The starting design was a 67-residue minibinder directed at a peptidylprolyl isomerase from Monodopsidaceae. All structures and binding outcomes described here were predicted by computer, and none was measured.

Target sequence: MVATAGGLAIGGLPNLVEAKKIINLEEARELGEKKMIDIEKAKGPLIKVRDNVKYREELIGKGDIFKAGDLVKIRYQVYKGNGDYMFSTGYGREFQNDVGDTYDFSFGRPNSIPKGAEIGMEGMRVGGKRKISIPPELGWQTSGGFPEPQTFGGKRKLLNHMNEFLQFEVEVIRVRPKKT

Starting design: MSEEEREAEDREIEEDFEAFMEAYRETLAAYRSGEISEEAFYAWLRLNAADFLEAFEKYRRMLARQQ

Computed backbone of the complex, before any changes:
């Protein structure tokens, strides 16, 4: 039950470096290039908000715009400015640095999300999705480190790159209005 | 890629690998001392297995480039 064949920490490696089966490299490369071209053509306008925060709408949600005090549940992914994946929350182990839990916070509350993310999320609705560019001065240091990556690798990625422009791709799953 | 950019990348690769090794040694020591259970130790290993493999593979490739 507790035996772990080839435990990572002892130098035994699962063969994650097995050569991938490649049937046609040229064909795969061409498909990738076309996909990138189609993505560029499908991009919506880049919206500049303030303080160097910018975003693109990926999906406009339905319902009311949530506001300060509302309880918000999100999934998100964080990428370096060059597009390299860093970590995520809410998508599961298909993503290396994601354990599958979603993230809940009160919108506008200190130490909940980076200030750049808060600015980029203004005006979102439930079901909406945005790609938000967060400048380094409004990154994770402005939120007290929240949301914290859940894997050691995710923590390393954040530590190494938190002083760069980061791309925050956020999807709002649920909003519970603040009671009045 | 400039030599400065390669050196910075290699330093990051080394630092990440060393950080993973240190984290493993600390976690193993906690298990051996009884501070954490065998179940907790297994959970930690499972949680971080892919990241450790990636760090090791990058480190191995870096060493090969330096020869």
């Amino acid at each position: 039950m507790v035996a772990t064949a080839g435990g990572l920490a002892i130098g035994g490696l699962p063969n994650l470096v097995e050569a991938k089966k490649i049937i046609n490299l040229e064909e795969a490369r061409e498909l990738g290039e076309k996909k990138m071209i189609d993505i560029e053509k499908a991009k919506g306008p880049l919206i500049k908000v303030r303080d160097n925060v910018k975003y693109r709408e990926e999906l406009i949600g339905k319902g009311d715009i949530f506001k300060a005090g509302d309880l918000v549940k999100i999934r998100y992914q964080v990428y370096k400015g060059n597009g390299d994946y860093m970590f995520s929350t809410g998508y599961g182990r298909e993503f290396q640095n994601d354990v599958g839990d979603t993230y809940d916070f009160s919108f506008g509350r200190p130490n909940s999300i980076p200030k750049g993310a808060e600015i980029g999320m203004e005006g979102m609705r439930v079901g909406g999705k945005r790609k938000i560019s967060i400048p380094p001065e409004l990154g994770w240091q402005t939120s007290g480190g929240f949301p914290e990556p859940q894997t050691f690798g995710g923590k390393r990625k954040l530590l190494n790159h938190m002083n760069e422009f980061l791309q925050f791709e956020v999807e709002v799953i649920r909003v519970r209005p603040k009671k009045t | 890629m400039s030599e400065e950019e390669r050196e910075a990348e290699d330093r990051e690769i080394e630092e990440d690998f060393e950080a993973f090794m240190e984290a493993y040694r600390e976690t193993l020591a906690a298990y051996r001392s009884g501070e954490i259970s065998e179940e907790a130790f297994y959970a930690w290993l499972r949680l971080n297995a892919a990241d450790f493999l990636e760090a090791f593979e990058k480190y191995r490739r870096m060493l090969a480039r330096q020869q």

The binder lay against the target with two helices. On helix 1, E12 hydrogen-bonded to target N160 and H161, while D16 formed a salt bridge with target R156 and a hydrogen bond to N160. Binder A19, F20 and A23 gathered around target F152. On helix 2, N48 hydrogen-bonded to the backbone of F152, and D51 to target Q96, T151 and the backbone of G153. Binder L47, A50 and E54 met the target's loops at R93, T151 and Q96, and binder K58 sat near the like charge of target K157.

As a result of substituting F to M at position 20, the first design gained predicted affinity. The phenylalanine, on helix 1, had rested against target F152 and G153, whereas the methionine touched only F152. The pose shifted: binder N48, D51 and F52 came to pack against F152, while A23 lost touch with it. A flexible hydrophobic side chain may have let helix 2 settle around the target's ring more easily than a rigid aromatic one did. This design became the running best.

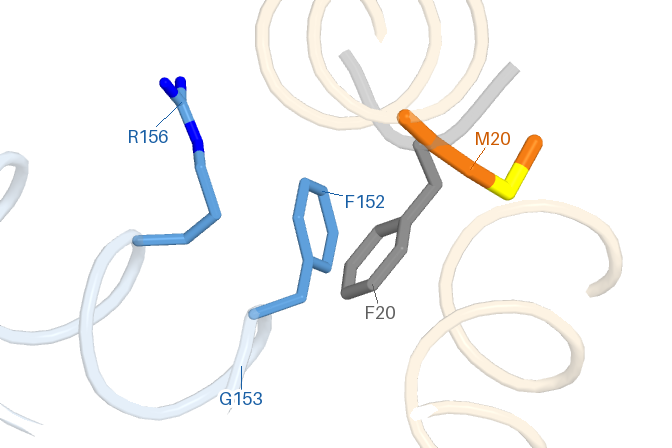
F to M at position 20 beside target F152, G153 and R156, with the old side chain in gray, the new one in orange and target residues in blue. Throughout, dashed lines are the polar contacts of just the one model drawn; the discussion ignores those that don't recur across predictions.

Per the model, binding after F to Y at position 17 moved neither up nor down to any clear degree. Neither residue at this helix 1 position made steady contact with the target, so the added hydroxyl presumably had no partner there. The substitution was not retained.

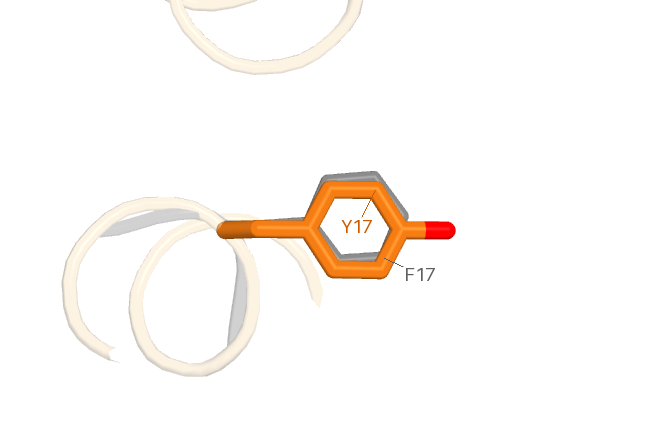
F to Y at position 17, with no target residue near enough to be drawn.

Our calculations indicated that R to D at position 25, together with A to M at position 55, favored complex formation. Position 25, on helix 1, had no lasting target contact with either residue. On helix 2, A55 had also lacked one, but the longer methionine reached target F152 and R156. Binder A23 regained contact with F152, while A19 and D51 stopped packing against it. The added nonpolar contact at position 55 was a plausible source of the gain, although this design could not separate the two substitutions. Both entered the running best.

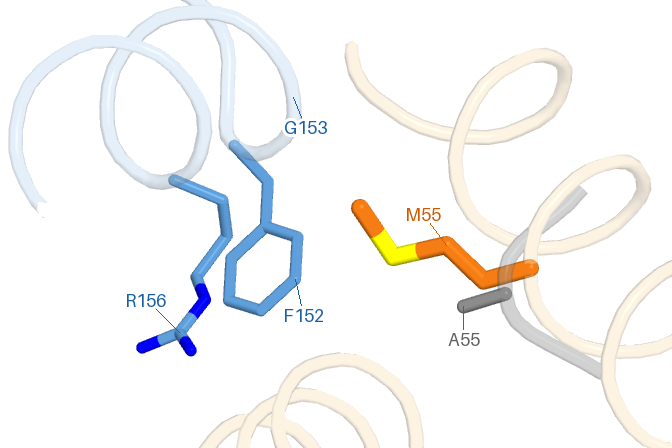
A to M at position 55, with target F152, G153 and R156.

What A to P at position 50 produced was much weaker predicted binding. The alanine had packed against target Q96, and the proline design could not be placed on the target with confidence. Proline lacks the amide hydrogen that a helix needs, so it probably distorted helix 2 right beside binder D51. Alanine was kept.

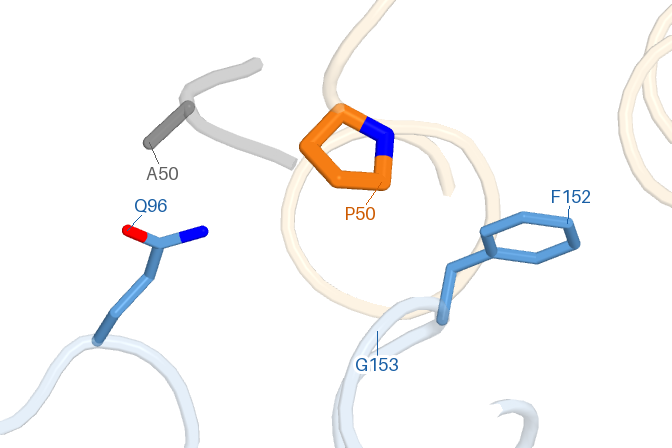
A to P at position 50, overlaid on the earlier pose, with target Q96, F152 and G153.

In the design combining E to Q at position 15 with D to H at position 51, predicted engagement with the target faded sharply. E15, on helix 1, had only grazed target R156, whereas D51 had hydrogen-bonded to Q96, T151 and the G153 backbone. No reliable pose emerged. Replacing that carboxylate with a bulkier ring seemed the likelier cause, but the substitutions were made together and each removed a negative charge. Neither was carried forward.

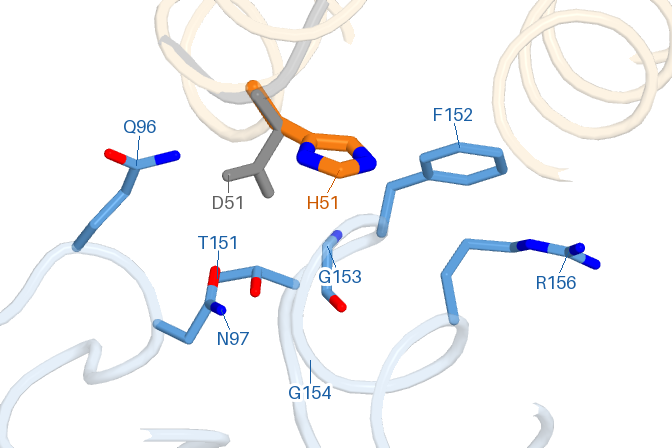
D to H at position 51, overlaid on the earlier pose, with target Q96, T151, G153 and neighboring residues.

Substituting Y for D at position 51 was expected to weaken the complex. The tyrosine packed against target Q96, F152 and G153 but made none of the aspartate's hydrogen bonds. Binder L47 picked up contact with target V99 and T151 while losing its backbone hydrogen bond to R93, and binder N48 and A50 no longer packed against F152 and Q96, respectively. Aromatic packing apparently could not make up for the polar network, and the aspartate stayed.

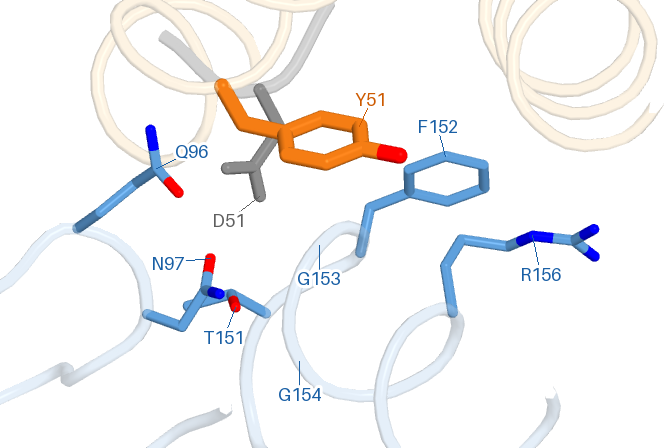
D to Y at position 51, with target Q96, T151, F152, G153 and their neighbors.

With N to F at position 48, a large amount of predicted affinity was lost. The asparagine, on helix 2, had both packed against target F152 and hydrogen-bonded to its backbone. The phenylalanine design yielded no dependable pose. Its ring could not supply that hydrogen bond and may have been too large for the space, so the running best stood.

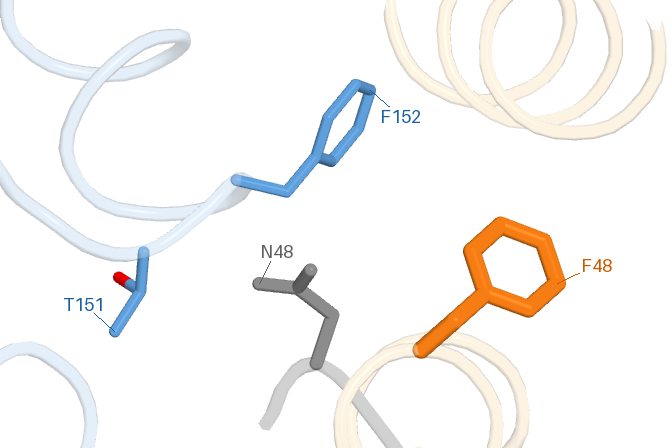
N to F at position 48, overlaid on the earlier pose, with target T151 and F152.

Relative to the running best, modelled binding moved far downward after D to E at position 16 and L to I at position 47. D16 had packed against target R156, formed a salt bridge with it and hydrogen-bonded to N160, while L47 had made a backbone hydrogen bond to target R93. Both substitutions were chemically conservative, one lengthening an acid and the other moving a branch nearer the backbone, yet the binder's placement became uncertain. This design alone could not apportion the loss, and both were discarded.

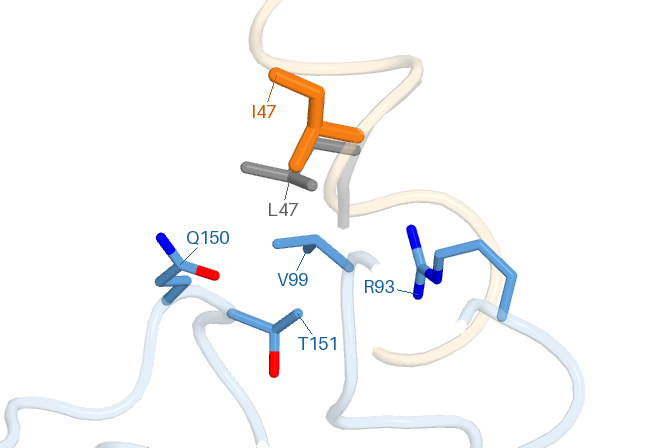
L to I at position 47, overlaid on the earlier pose, with target R93, V99, Q150 and T151.

The calculations indicated that L to F at position 47 disfavored complex formation. The phenylalanine reached target V99, but the backbone hydrogen bond to R93 disappeared. Binder N48 lost its hold on target F152, and binder D51 exchanged its hydrogen bond to T151 for one to the F152 backbone. The larger ring seemed to buy a hydrophobic contact at the cost of disturbing its neighbors on helix 2. Leucine was retained.

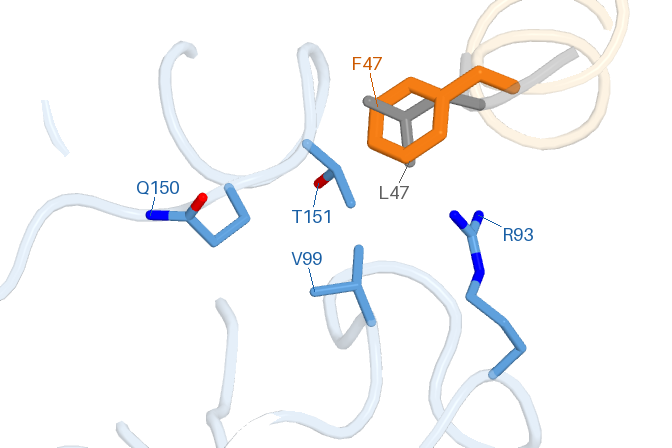
L to F at position 47, with target R93, V99, Q150 and T151.

Substituting D to N at position 51 produced much weaker predicted binding. No trustworthy pose was found, although asparagine is almost the same size as aspartate. It lacks the charge and replaces an accepting oxygen with a donating amide group, which may not suit the arrangement of target Q96, T151 and G153. Together with the tyrosine result, this suggested a need for the carboxylate itself, and D51 was kept.

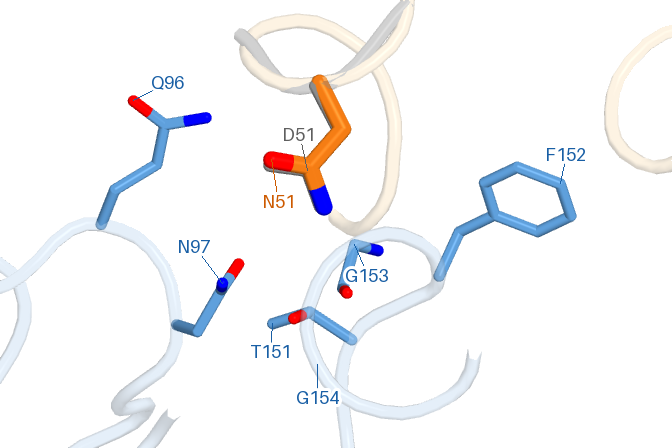
D to N at position 51, overlaid on the earlier pose, with target Q96, T151, G153 and nearby residues.

For the design with L to R at position 47, computed engagement with the target fell steeply. The leucine had been linked to target R93 by a backbone hydrogen bond, whereas the arginine design had no well-defined pose. A positive charge near R93 may have added repulsion, but the neutral phenylalanine had also fared worse, so leucine's size and shape probably mattered too. The substitution was dropped.

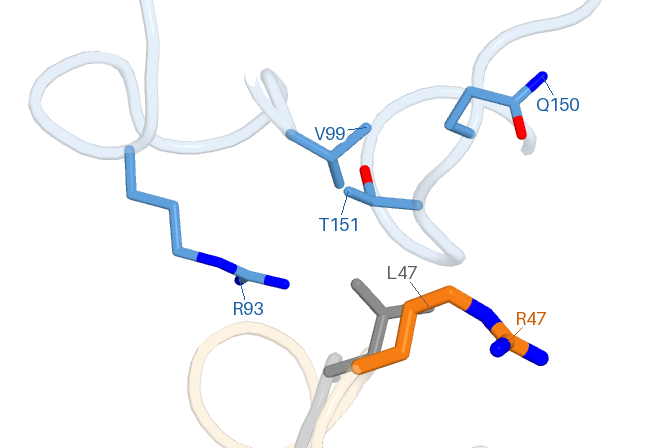
L to R at position 47, with target R93, V99, Q150 and T151.

On its own, D to E at position 16 was expected to weaken the complex greatly. The model again found no convincing pose, so this substitution was enough to account for the earlier paired loss, leaving the effect of isoleucine at position 47 unknown. Because the charge was preserved, the extra methylene probably put the carboxylate out of register with target R156 and N160. Aspartate remained in place.

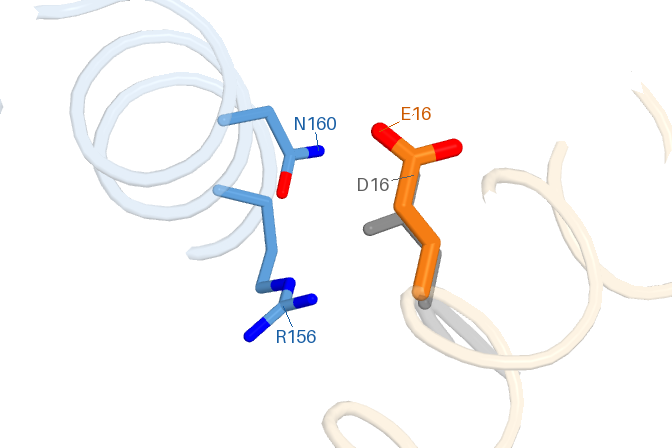
D to E at position 16, overlaid on the earlier pose, with target R156 and N160.

As a result of M to L at position 21, predicted affinity was gained. Neither side chain at this helix 1 position touched the target consistently, so the contacts did not explain the gain. An indirect effect on the binder's own packing was possible. This design became the running best.

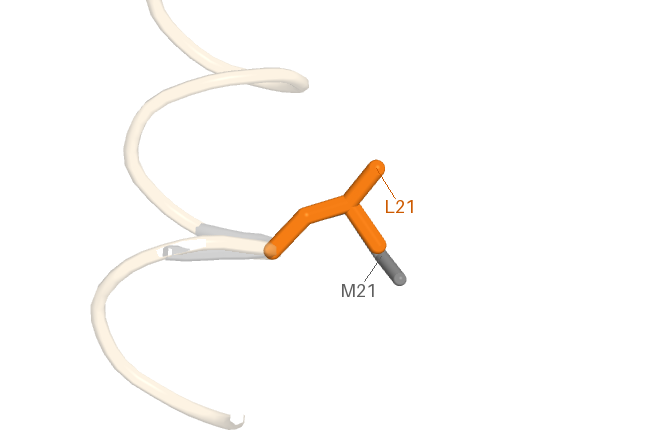
M to L at position 21, with the old binder overlaid on the new pose and no target residue close enough to be drawn.

Per the model, binding moved downward after M to V at position 55. The methionine had packed against target F152 and R156, but the short, branched valine merely brushed F152. Binder A19 regained contact with F152, while A50 lost contact with target Q96 and D51 lost its hydrogen bond to T151. This supported the inference that position 55 needed reach, which alanine had also lacked. Methionine was kept.

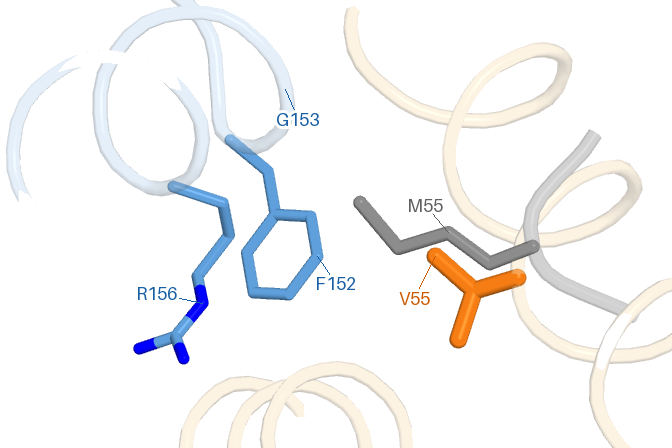
M to V at position 55, with target F152, G153 and R156.

Our calculations indicated that E to R at position 12 strongly disfavored complex formation. The arginine still lay against target N160 but lost the glutamate's hydrogen bonds to N160 and H161. Binder D51 also lost its bond to T151, although A19 gained contact with F152. A positively charged donor was probably a poor match for a target helix that carried R156 and K157 and had partnered an acceptor here. The substitution was not adopted.

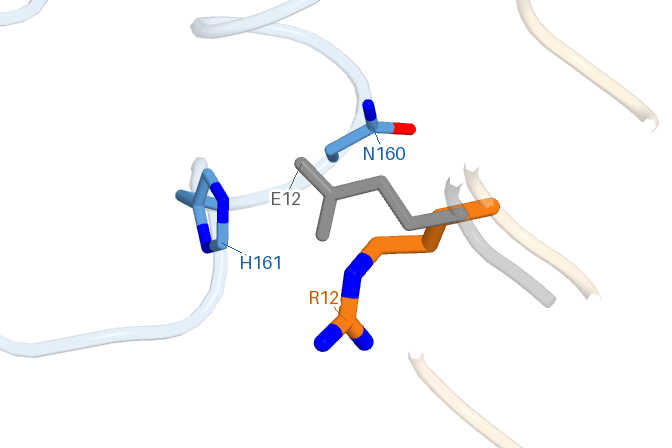
E to R at position 12, with target N160 and H161.

The best design overall carried F to M at position 20, M to L at position 21, R to D at position 25 and A to M at position 55. Its interface was modelled with confidence, and its predicted binding was far better than that of the starting design.

Final design: MSEEEREAEDREIEEDFEAMLEAYDETLAAYRSGEISEEAFYAWLRLNAADFLEMFEKYRRMLARQQ

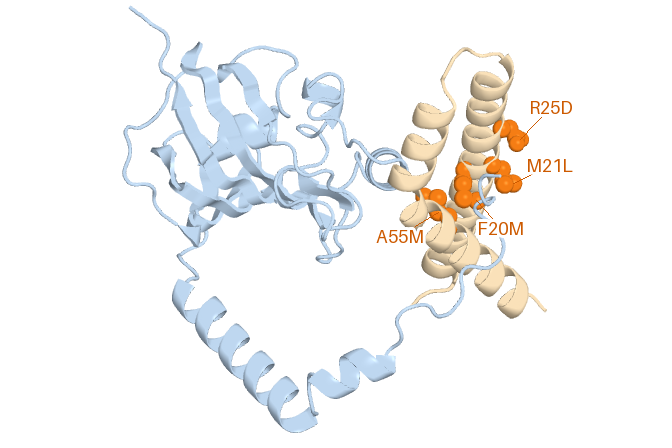
The final complex, with the target in pale blue, the binder in pale orange and the side chains that differ from the start as orange spheres.

Against this target, the predictions favored a flexible hydrophobic surround for F152, held in place by closely fitted polar contacts. Methionines at binder positions 20 and 55 supplied that surround, alongside A23 and F52. The polar contacts came from glutamate at position 12 facing target N160 and H161, aspartate at 16 facing R156 and N160, asparagine at 48 facing the F152 backbone, and aspartate at 51 facing Q96, T151 and G153. Leucine was preferred at 47, beside the target's loops, and also at 21, away from the interface. The predictions argued against aromatic rings at 20, 47, 48 and 51, arginine at 12 and 47, proline at 50 and a short side chain at 55. They also argued against even conservative changes to the aspartates, whether lengthening the one at 16 or neutralizing the one at 51.